Biochemist: A tryptophan in a short helix near the target's C-terminus stands out at this site. The target is a DUF177 domain-containing protein from a Bacteroidota bacterium, and the design is a 79-residue minibinder with three helices.

Target: MDKLSKYSIPFAGLSVGNHHFNFSIEDAFFENFEFSEIQKANIVVNIEFQKQSAMFILLFEISGTVNIVCDRCLDNFDFPIQGNYKLIVKFGDNQFEETDEILIIPEKEHQVNISQYIYEYIHLCLPLQRIHPENEAGESECNPDVLEKLNKHKNLRNPEEPIDERWNALKNIKLN

Starting binder: SSEMAEAIYAYFMSILKTLVSNIRDRRRPRKQREEFFENFKEASRLSLELAADYFGPGYYVHFAIFAQRLDRKARRAMQ

Structure prediction before any mutation:
């Protein structure tokens, strides 16, 4: 059984106009994604589905908390997320029209699975650097024992690092 | 540092996006677009390996998501 099938919107029976869908995203959702940094979460996704004659417009509203690893101290912590995203769904077979915001589906389809978009939008709600916030006194909420160990080691740098030839290989790839 | 990771992330994304743009350029001969697609696969592999080794987990997962999106775009353009 496909555990993600419940994240499908059955649009074929909908009238033209606005419709609403709601999804609760919890721990089990992320088990279906091999590279997920998130294992624990409590998220609500609200979708305004605007059915038009030539396309669908999906307005995602995402809010809740995710448990993530702090990039500084490596302890887990709960991070609040909130975000709004737009996906346009069109019928066709012209792959060149797809973008990050536009999905093309075959005309025979009667539903659209949005689980991959939910997964990606949740990560877009996170900053690229994920560290504990500071408290009201301006102090880091990171584990103080870890912060003390990091302070001791940031002045003890080993200058002898091997050259990673993969950087040059990447640089030499012909782009145009 | 976070500034270094952000710069490297932007660099990797710029490489991949440029290649996908050239793969999707219908004005180019198919043979040339196929060469860009081979280059995209190699750049994607290298950048993901470097990201796995040099990024923190958050930067790596974020990059992997968008690299996968670009891979899907490139594969669809070559169909």
């Amino acid at each position: 059984m496909d555990k993600l099938s419940k994240y499908s919107i059955p649009f074929a029976g909908l009238s033209v106009g606005n419709h609403h869908f709601n999804f609760s995203i919890e721990d089990a959702f992320f088990e279906n994604f091999e590279f997920s940094e998130i294992q624990k979460a409590n998220i609500v996704v609200n979708i305004e589905f605007q059915k038009q004659s030539a396309m669908f417009i999906l307005l995602f509203e995402i809010s809740g908390t995710v448990n993530i690893v702090c990039d500084r101290c490596l302890d887990n912590f709960d991070f609040p997320i909130q975000g709004n995203y737009k996906l346009i769904v069109k019928f066709g077979d012209n792959q060149f029209e797809e973008t990050d915001e536009i999905l093309i589906i075959p005309e025979k389809e009667h539903q659209v699975n949005i689980s991959q978009y939910i997964y990606e939008y949740i990560h877009l709600c996170l900053p690229l650097q994920r560290i504990h916030p500071e408290n009201e006194a301006g102090e880091s909420e990171c584990n103080p024992d870890v912060l003390e160990k990091l302070n001791k080691h940031k002045n003890l740098r080993n200058p002898e690092e091997p050259i990673d030839e993969r950087w040059n290989a990447l640089k030499n790839i012909k782009l145009n | 540092s976070s500034e270094m990771a952000e710069a490297i992330y932007a660099y990797f994304m710029s490489i991949l996006k440029t290649l996908v743009s050239n793969i999707r350029d219908r004005r180019r001969p198919r043979k040339q677009r196929e060469e860009f697609f081979e280059n995209f696969k190699e750049a994607s592999r290298l950048s993901l390996e470097l990201a796995a080794d040099y990024f923190g987990p958050g930067y790596y997962v974020h990059f992997a998501i968008f690299a996968q999106r670009l891979d899907r775009k490139a594969r669809r353009a070559m169909q």

Structural biologist: That tryptophan is the target's W167. All structures and binding effects here are model predictions, not experimental findings. Each mutant is compared with the reference, the best design so far.

Biochemist: Rank F12W with L50A against the reference.

Structural biologist: The reference is predicted to bind far more strongly. Its F12, in helix 1, and L50, in helix 2, both rest on the target's W167, with F12 also reaching L170 and L50 reaching R166. The mutant has no reliable pose. Enlarging one side chain while shrinking the other may spoil the fit.

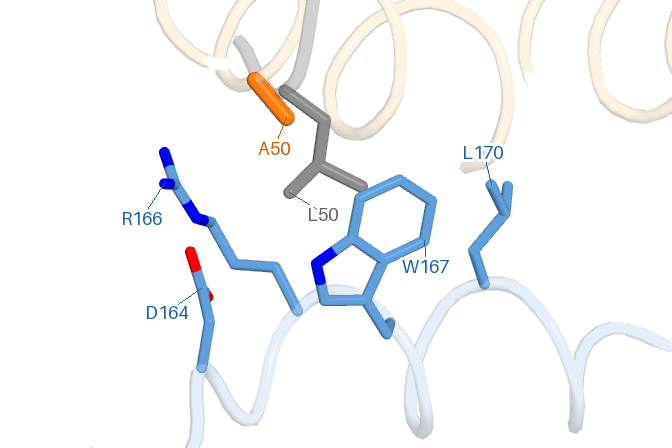
L50A superimposed near target D164, R166, W167 and L170, with the old side chain gray, the new one orange and target residues blue. Here and below, any dashes link polar atoms that lie close in one sampled model; a bond that most other predictions lack is treated as absent in the text.

Biochemist: Do I15Y and Y59W help or hurt?

Structural biologist: They hurt badly in the prediction, leaving the pose uncertain. I15, in helix 1, lies against the target's L170 and L175, and Y59, in helix 3, against its L128. Either larger side chain could crowd these leucines.

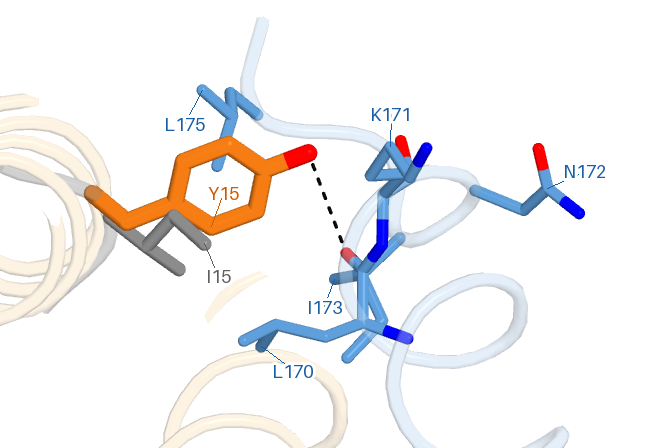
I15Y beside target L170, I173 and L175.

Biochemist: Where does the mutant with R24Q, V61I and K73R stand?

Structural biologist: Ahead in predicted binding, so it becomes the reference. In helix 1, Q24 keeps the hydrogen bond to the target's F96 backbone, adds one to the E98 backbone and leans on F96. In helix 3, the longer I61 reaches the target's H123 as well as E37. R73 retains the lysine's T99 contact and D100 salt bridge, and also bonds to the E98 backbone. The binder's R33 gains contact with F96, and its R69 and R76 gain bonds to target backbone. Added hydrogen bonding may explain the gain, but no edit is isolated.

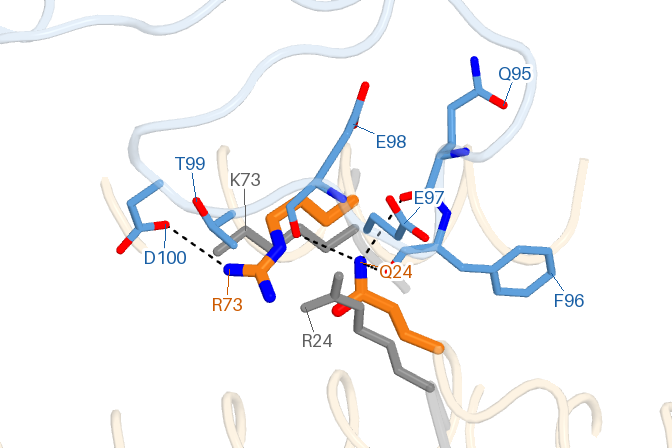
K73R and R24Q near target F96, E98, T99 and D100.

Biochemist: Would G58A, H62Y and I65R disrupt binding?

Structural biologist: Yes, severely, as modelled. All lie in helix 3, where G58 only grazes the target. H62 hydrogen-bonds to the target's R130 and the backbone of H123 and L126, while I65 sits against E120 and H123. The pose shifts, taking Y62 to the target's D71 and R72, and R65 to its L74. The larger side chains may not fit the original seat.

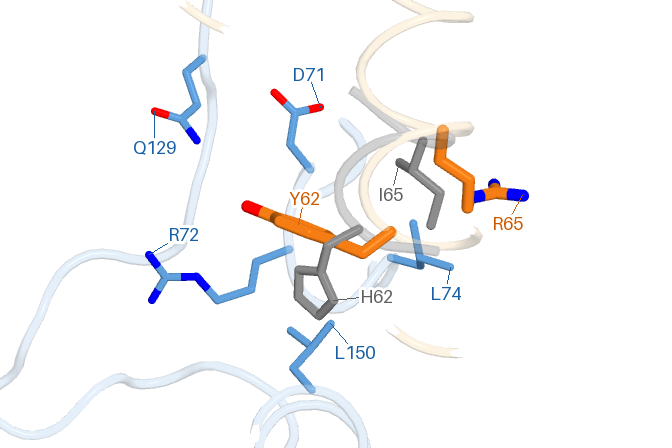
H62Y and I65R, with the designs superimposed, near target D71, R72 and L74.

Biochemist: Characterise the outcome of A43S, Y54G and A77Q.

Structural biologist: Greatly impaired predicted binding, in a different pose where none of these positions holds a steady contact. The alanines, in helices 2 and 3, only brush the target. Y54, in helix 2, covers the target's W167 and hydrogen-bonds to D164, so losing its ring is my main suspect.

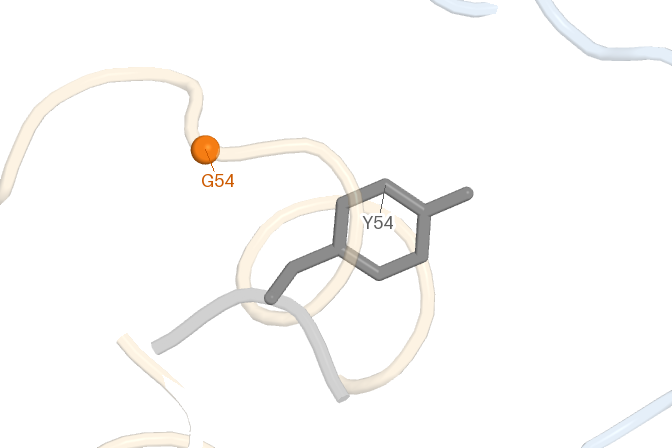
Y54G with the designs superimposed and no target residue near enough to draw.

Biochemist: Which binds more strongly, the reference or L50W with R72H?

Structural biologist: The reference, by a wide predicted margin, and the mutant's placement is unresolved. Tryptophan may be too bulky where L50 meets the target's R166 and W167. In helix 3, a shorter, mostly neutral histidine is unlikely to replace the binder's R72 in its salt bridge to E120.

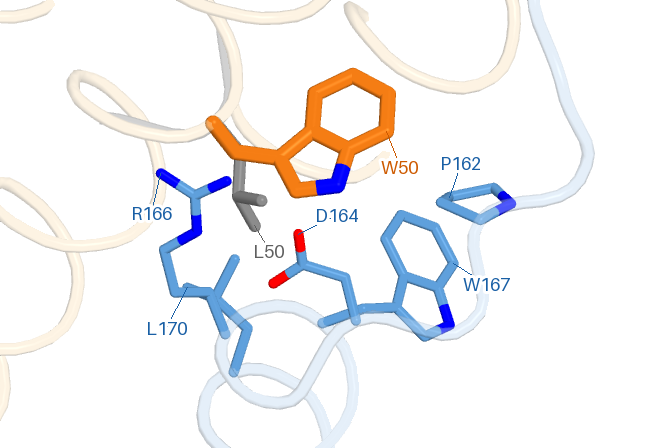
L50W among target D164, R166, W167 and L170.

Biochemist: Do Y59V and R76N help or hurt?

Structural biologist: They are expected to hurt. Valine scarcely reaches the target's L128, where tyrosine rests. R76, late in helix 3, forms a salt bridge with the target's E98 and bonds to the I104 backbone, whereas N76 makes only a backbone hydrogen bond with Q95. Lost reach and charge probably both count.

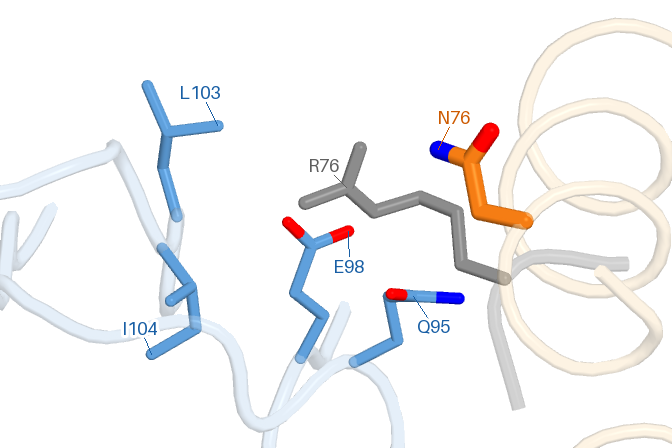
R76N near target Q95, E98 and I104.

Biochemist: Where do D53F and H62M leave the design?

Structural biologist: Far behind the reference in the prediction, with no dependable pose. Phenylalanine removes the helix 2 charge that pairs with the target's R166. Methionine might still lie against L124 and L128, but cannot reproduce histidine's hydrogen bonds.

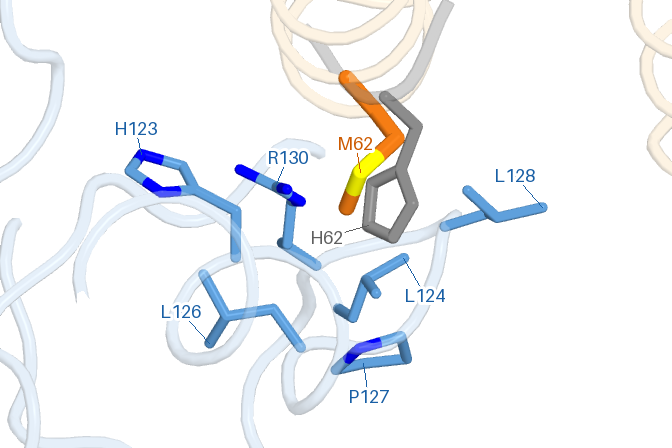
H62M beside target H123, L124, L128 and R130.

Biochemist: Would Q24M, P57F and R76L disrupt binding?

Structural biologist: Yes, computed binding weakens. M24 and L76 still touch the target's F96 and Q95 respectively, but their hydrogen bonds and the E98 salt bridge are gone. In helix 3, F57 meets the target's E37, where proline meets D71. Nonpolar contact seems a poor substitute along this acidic loop.

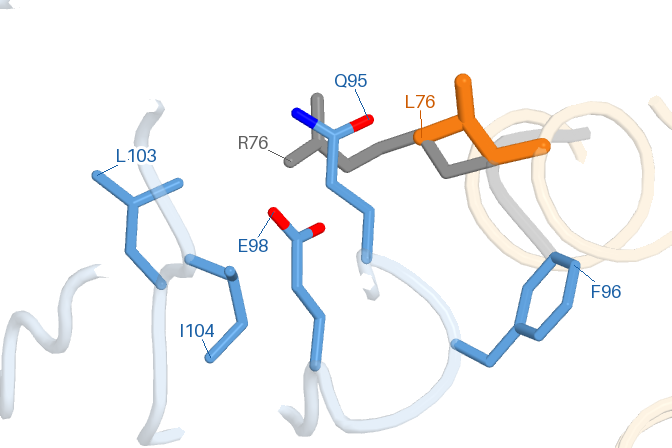
R76L near target Q95, E98 and I104.

Biochemist: Characterise I23N with R33Q.

Structural biologist: Predicted binding is heavily impaired, and the pose is in doubt. R33, in helix 2, lies against the target's F96, which I23, in helix 1, hardly touches. Glutamine may lose a favorable arginine–ring interaction, though such limited contact does not readily explain so large a drop.

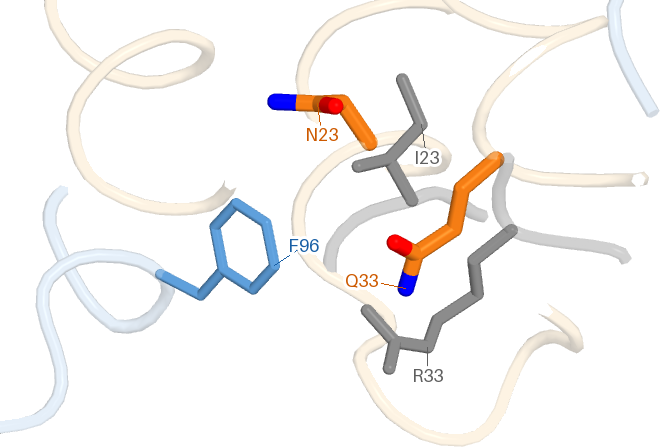
R33Q and I23N beside target F96.

Biochemist: Rank R26F, L50F and D53E against the reference.

Structural biologist: The reference has the stronger modelled binding. The binder's loop residue 26 moves from the target's F96 to Q95, and F50 leaves R166 and W167 for D164. E53 keeps the R166 salt bridge but brings its negative charge near D164, while the binder's E49 loses its own bridge. Repulsion and displaced packing could both contribute.

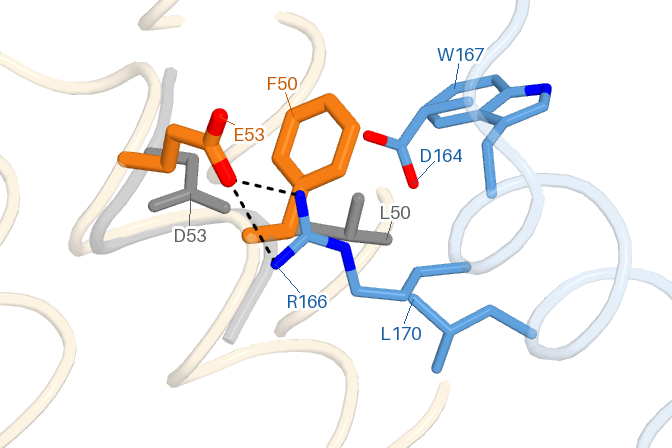
L50F and D53E near target D164, R166 and W167.

Biochemist: Do I23L, R26Y and G58A help or hurt?

Structural biologist: They hurt greatly, by prediction. A58 gains contact with the target's L128 and R130, but L23 has no steady partner and Y26 only skims F96. The binder's Q24 loses its bond to E98 and R33 its contact with F96, suggesting a looser hold on that region.

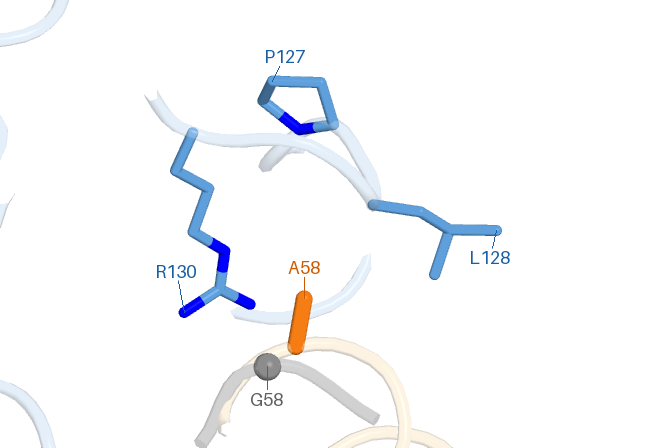
G58A beside target P127, L128 and R130.

Biochemist: Where does I23E with E42D stand?

Structural biologist: Far behind in predicted binding, without a trustworthy pose. E42, in helix 2, lies against the target's I173, which aspartate may be too short to reach. E23 would put negative charge near an acidic target loop, or might unsettle the binder's own packing.

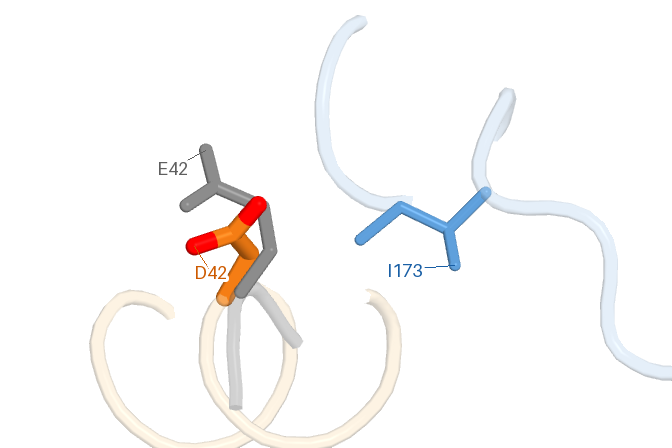
E42D superimposed beside target I173.

Biochemist: Would Y54E and H62E disrupt binding?

Structural biologist: Yes, predicted binding falls and the pose moves. E54 still touches the target's W167 but swaps the D164 hydrogen bond for a salt bridge to R157. E62 leaves histidine's partners and has only glancing contacts. A carboxylate probably suits the leucines around H62 poorly.

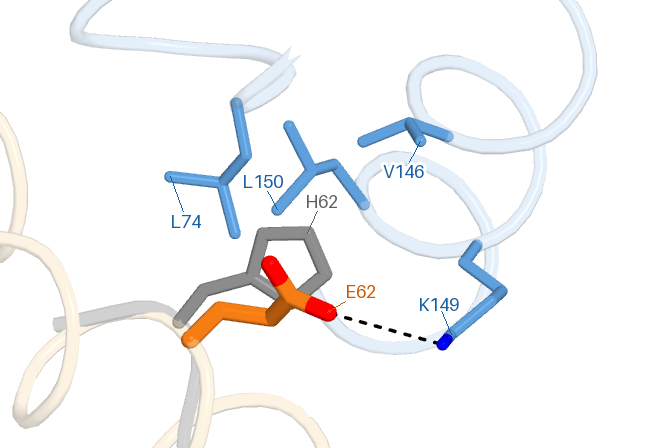
H62E, with the designs superimposed, near target L74, V146 and L150.

Biochemist: Characterise I15V, T18Y and N22T.

Structural biologist: Sharply impaired binding in the model. Along helix 1, Y18 gains packing on the target's L175, but V15 loses L170 and only brushes L175. T22 lacks asparagine's hydrogen bonds to N176 and the L175 backbone. The shorter side chains apparently give up more than tyrosine adds.

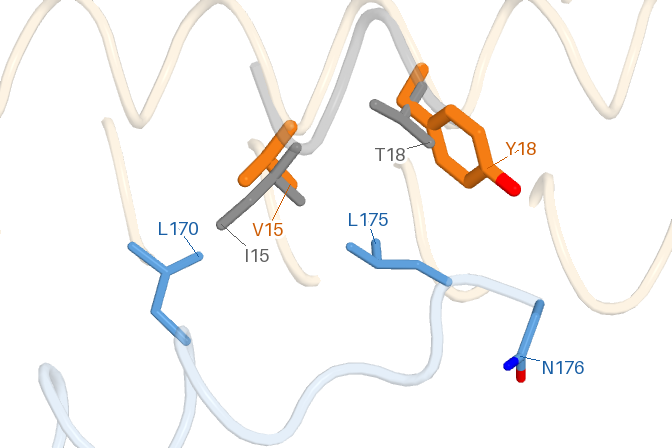
T18Y and I15V near target L170, L175 and N176.

Biochemist: Rank L19Y with R26M against the reference.

Structural biologist: The reference is predicted to be stronger. In helix 1, Y19 keeps leucine's contact with the target's L175 and adds bonds to the I173 and K174 backbone. M26 still touches F96, although the binder's R33 no longer does. These contacts do not clearly explain the decline.

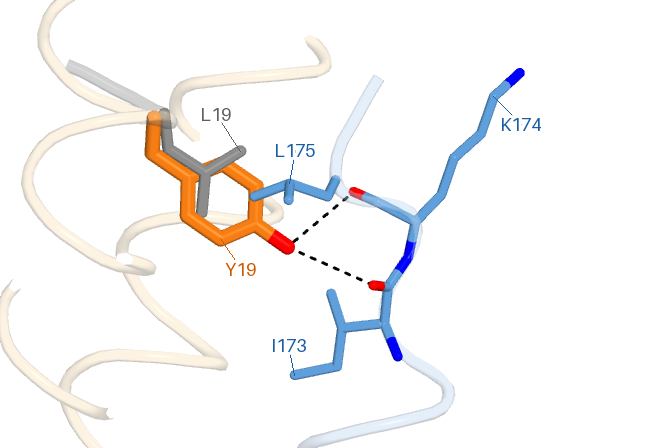
L19Y beside target I173, K174 and L175.

Biochemist: Do F12M and F66Q help or hurt?

Structural biologist: They help predicted binding, and this mutant becomes the reference. M12 keeps phenylalanine's partners, the target's W167 and L170, and Q66, in helix 3, stays against L124. The binder's G58 gains a backbone hydrogen bond to D71, while H62 loses its bonds to the H123 and L126 backbone. Flexible side chains may settle better than rings here, but the contacts single out neither edit.

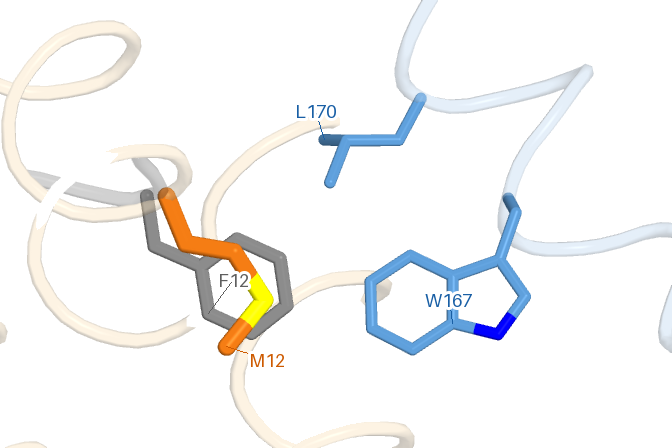
F12M against target W167 and L170.

Biochemist: Which design is best overall?

Structural biologist: That one, carrying F12M, R24Q, V61I, F66Q and K73R. Its predicted binding is far better than the starting design's, and its interface is modelled with confidence.

Final binder: SSEMAEAIYAYMMSILKTLVSNIQDRRRPRKQREEFFENFKEASRLSLELAADYFGPGYYIHFAIQAQRLDRRARRAMQ

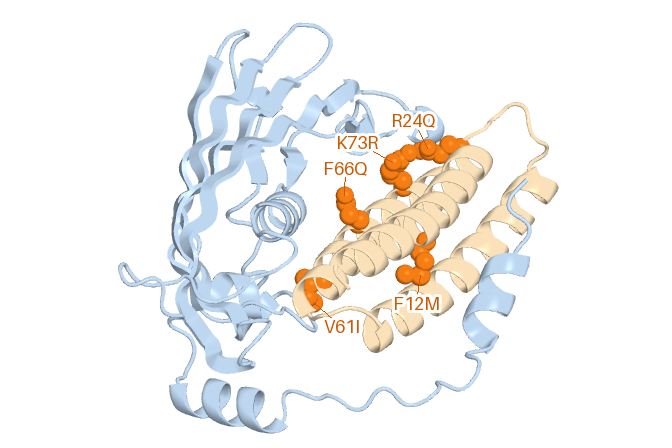
The final complex, with the target pale blue, the binder pale orange and side chains that differ from the start as orange spheres.

Biochemist: What does this target want from a binder?

Structural biologist: Edits come in groups, so preferences at single positions are inferences. Over the target's W167, L170 and L175, the predictions favor moderately sized nonpolar side chains, the binder's M12, I15, L19, L46 and L50, flanked by the rings of F36 and Y54. The binder's N22 and N39 hydrogen-bond to the target's tail, and its E49 and D53 pair with R166.

On helix 3, they favor Y59 and H62 against the target's L128, I61 and I65 for packing, Q66 beside L124, and a small G58. Arginines at binder positions 69, 72, 73 and 76 complement the target's E120, D100 and E98, with the binder's Q24 bonding to the backbone of that acidic loop.

The predictions argue against larger rings at binder positions 12, 15 and 50, shortening side chains that already reach the target, and trading salt bridges for nonpolar contact. Every mutant replacing I23, R26 or H62 also fares worse in the models, so those are best kept.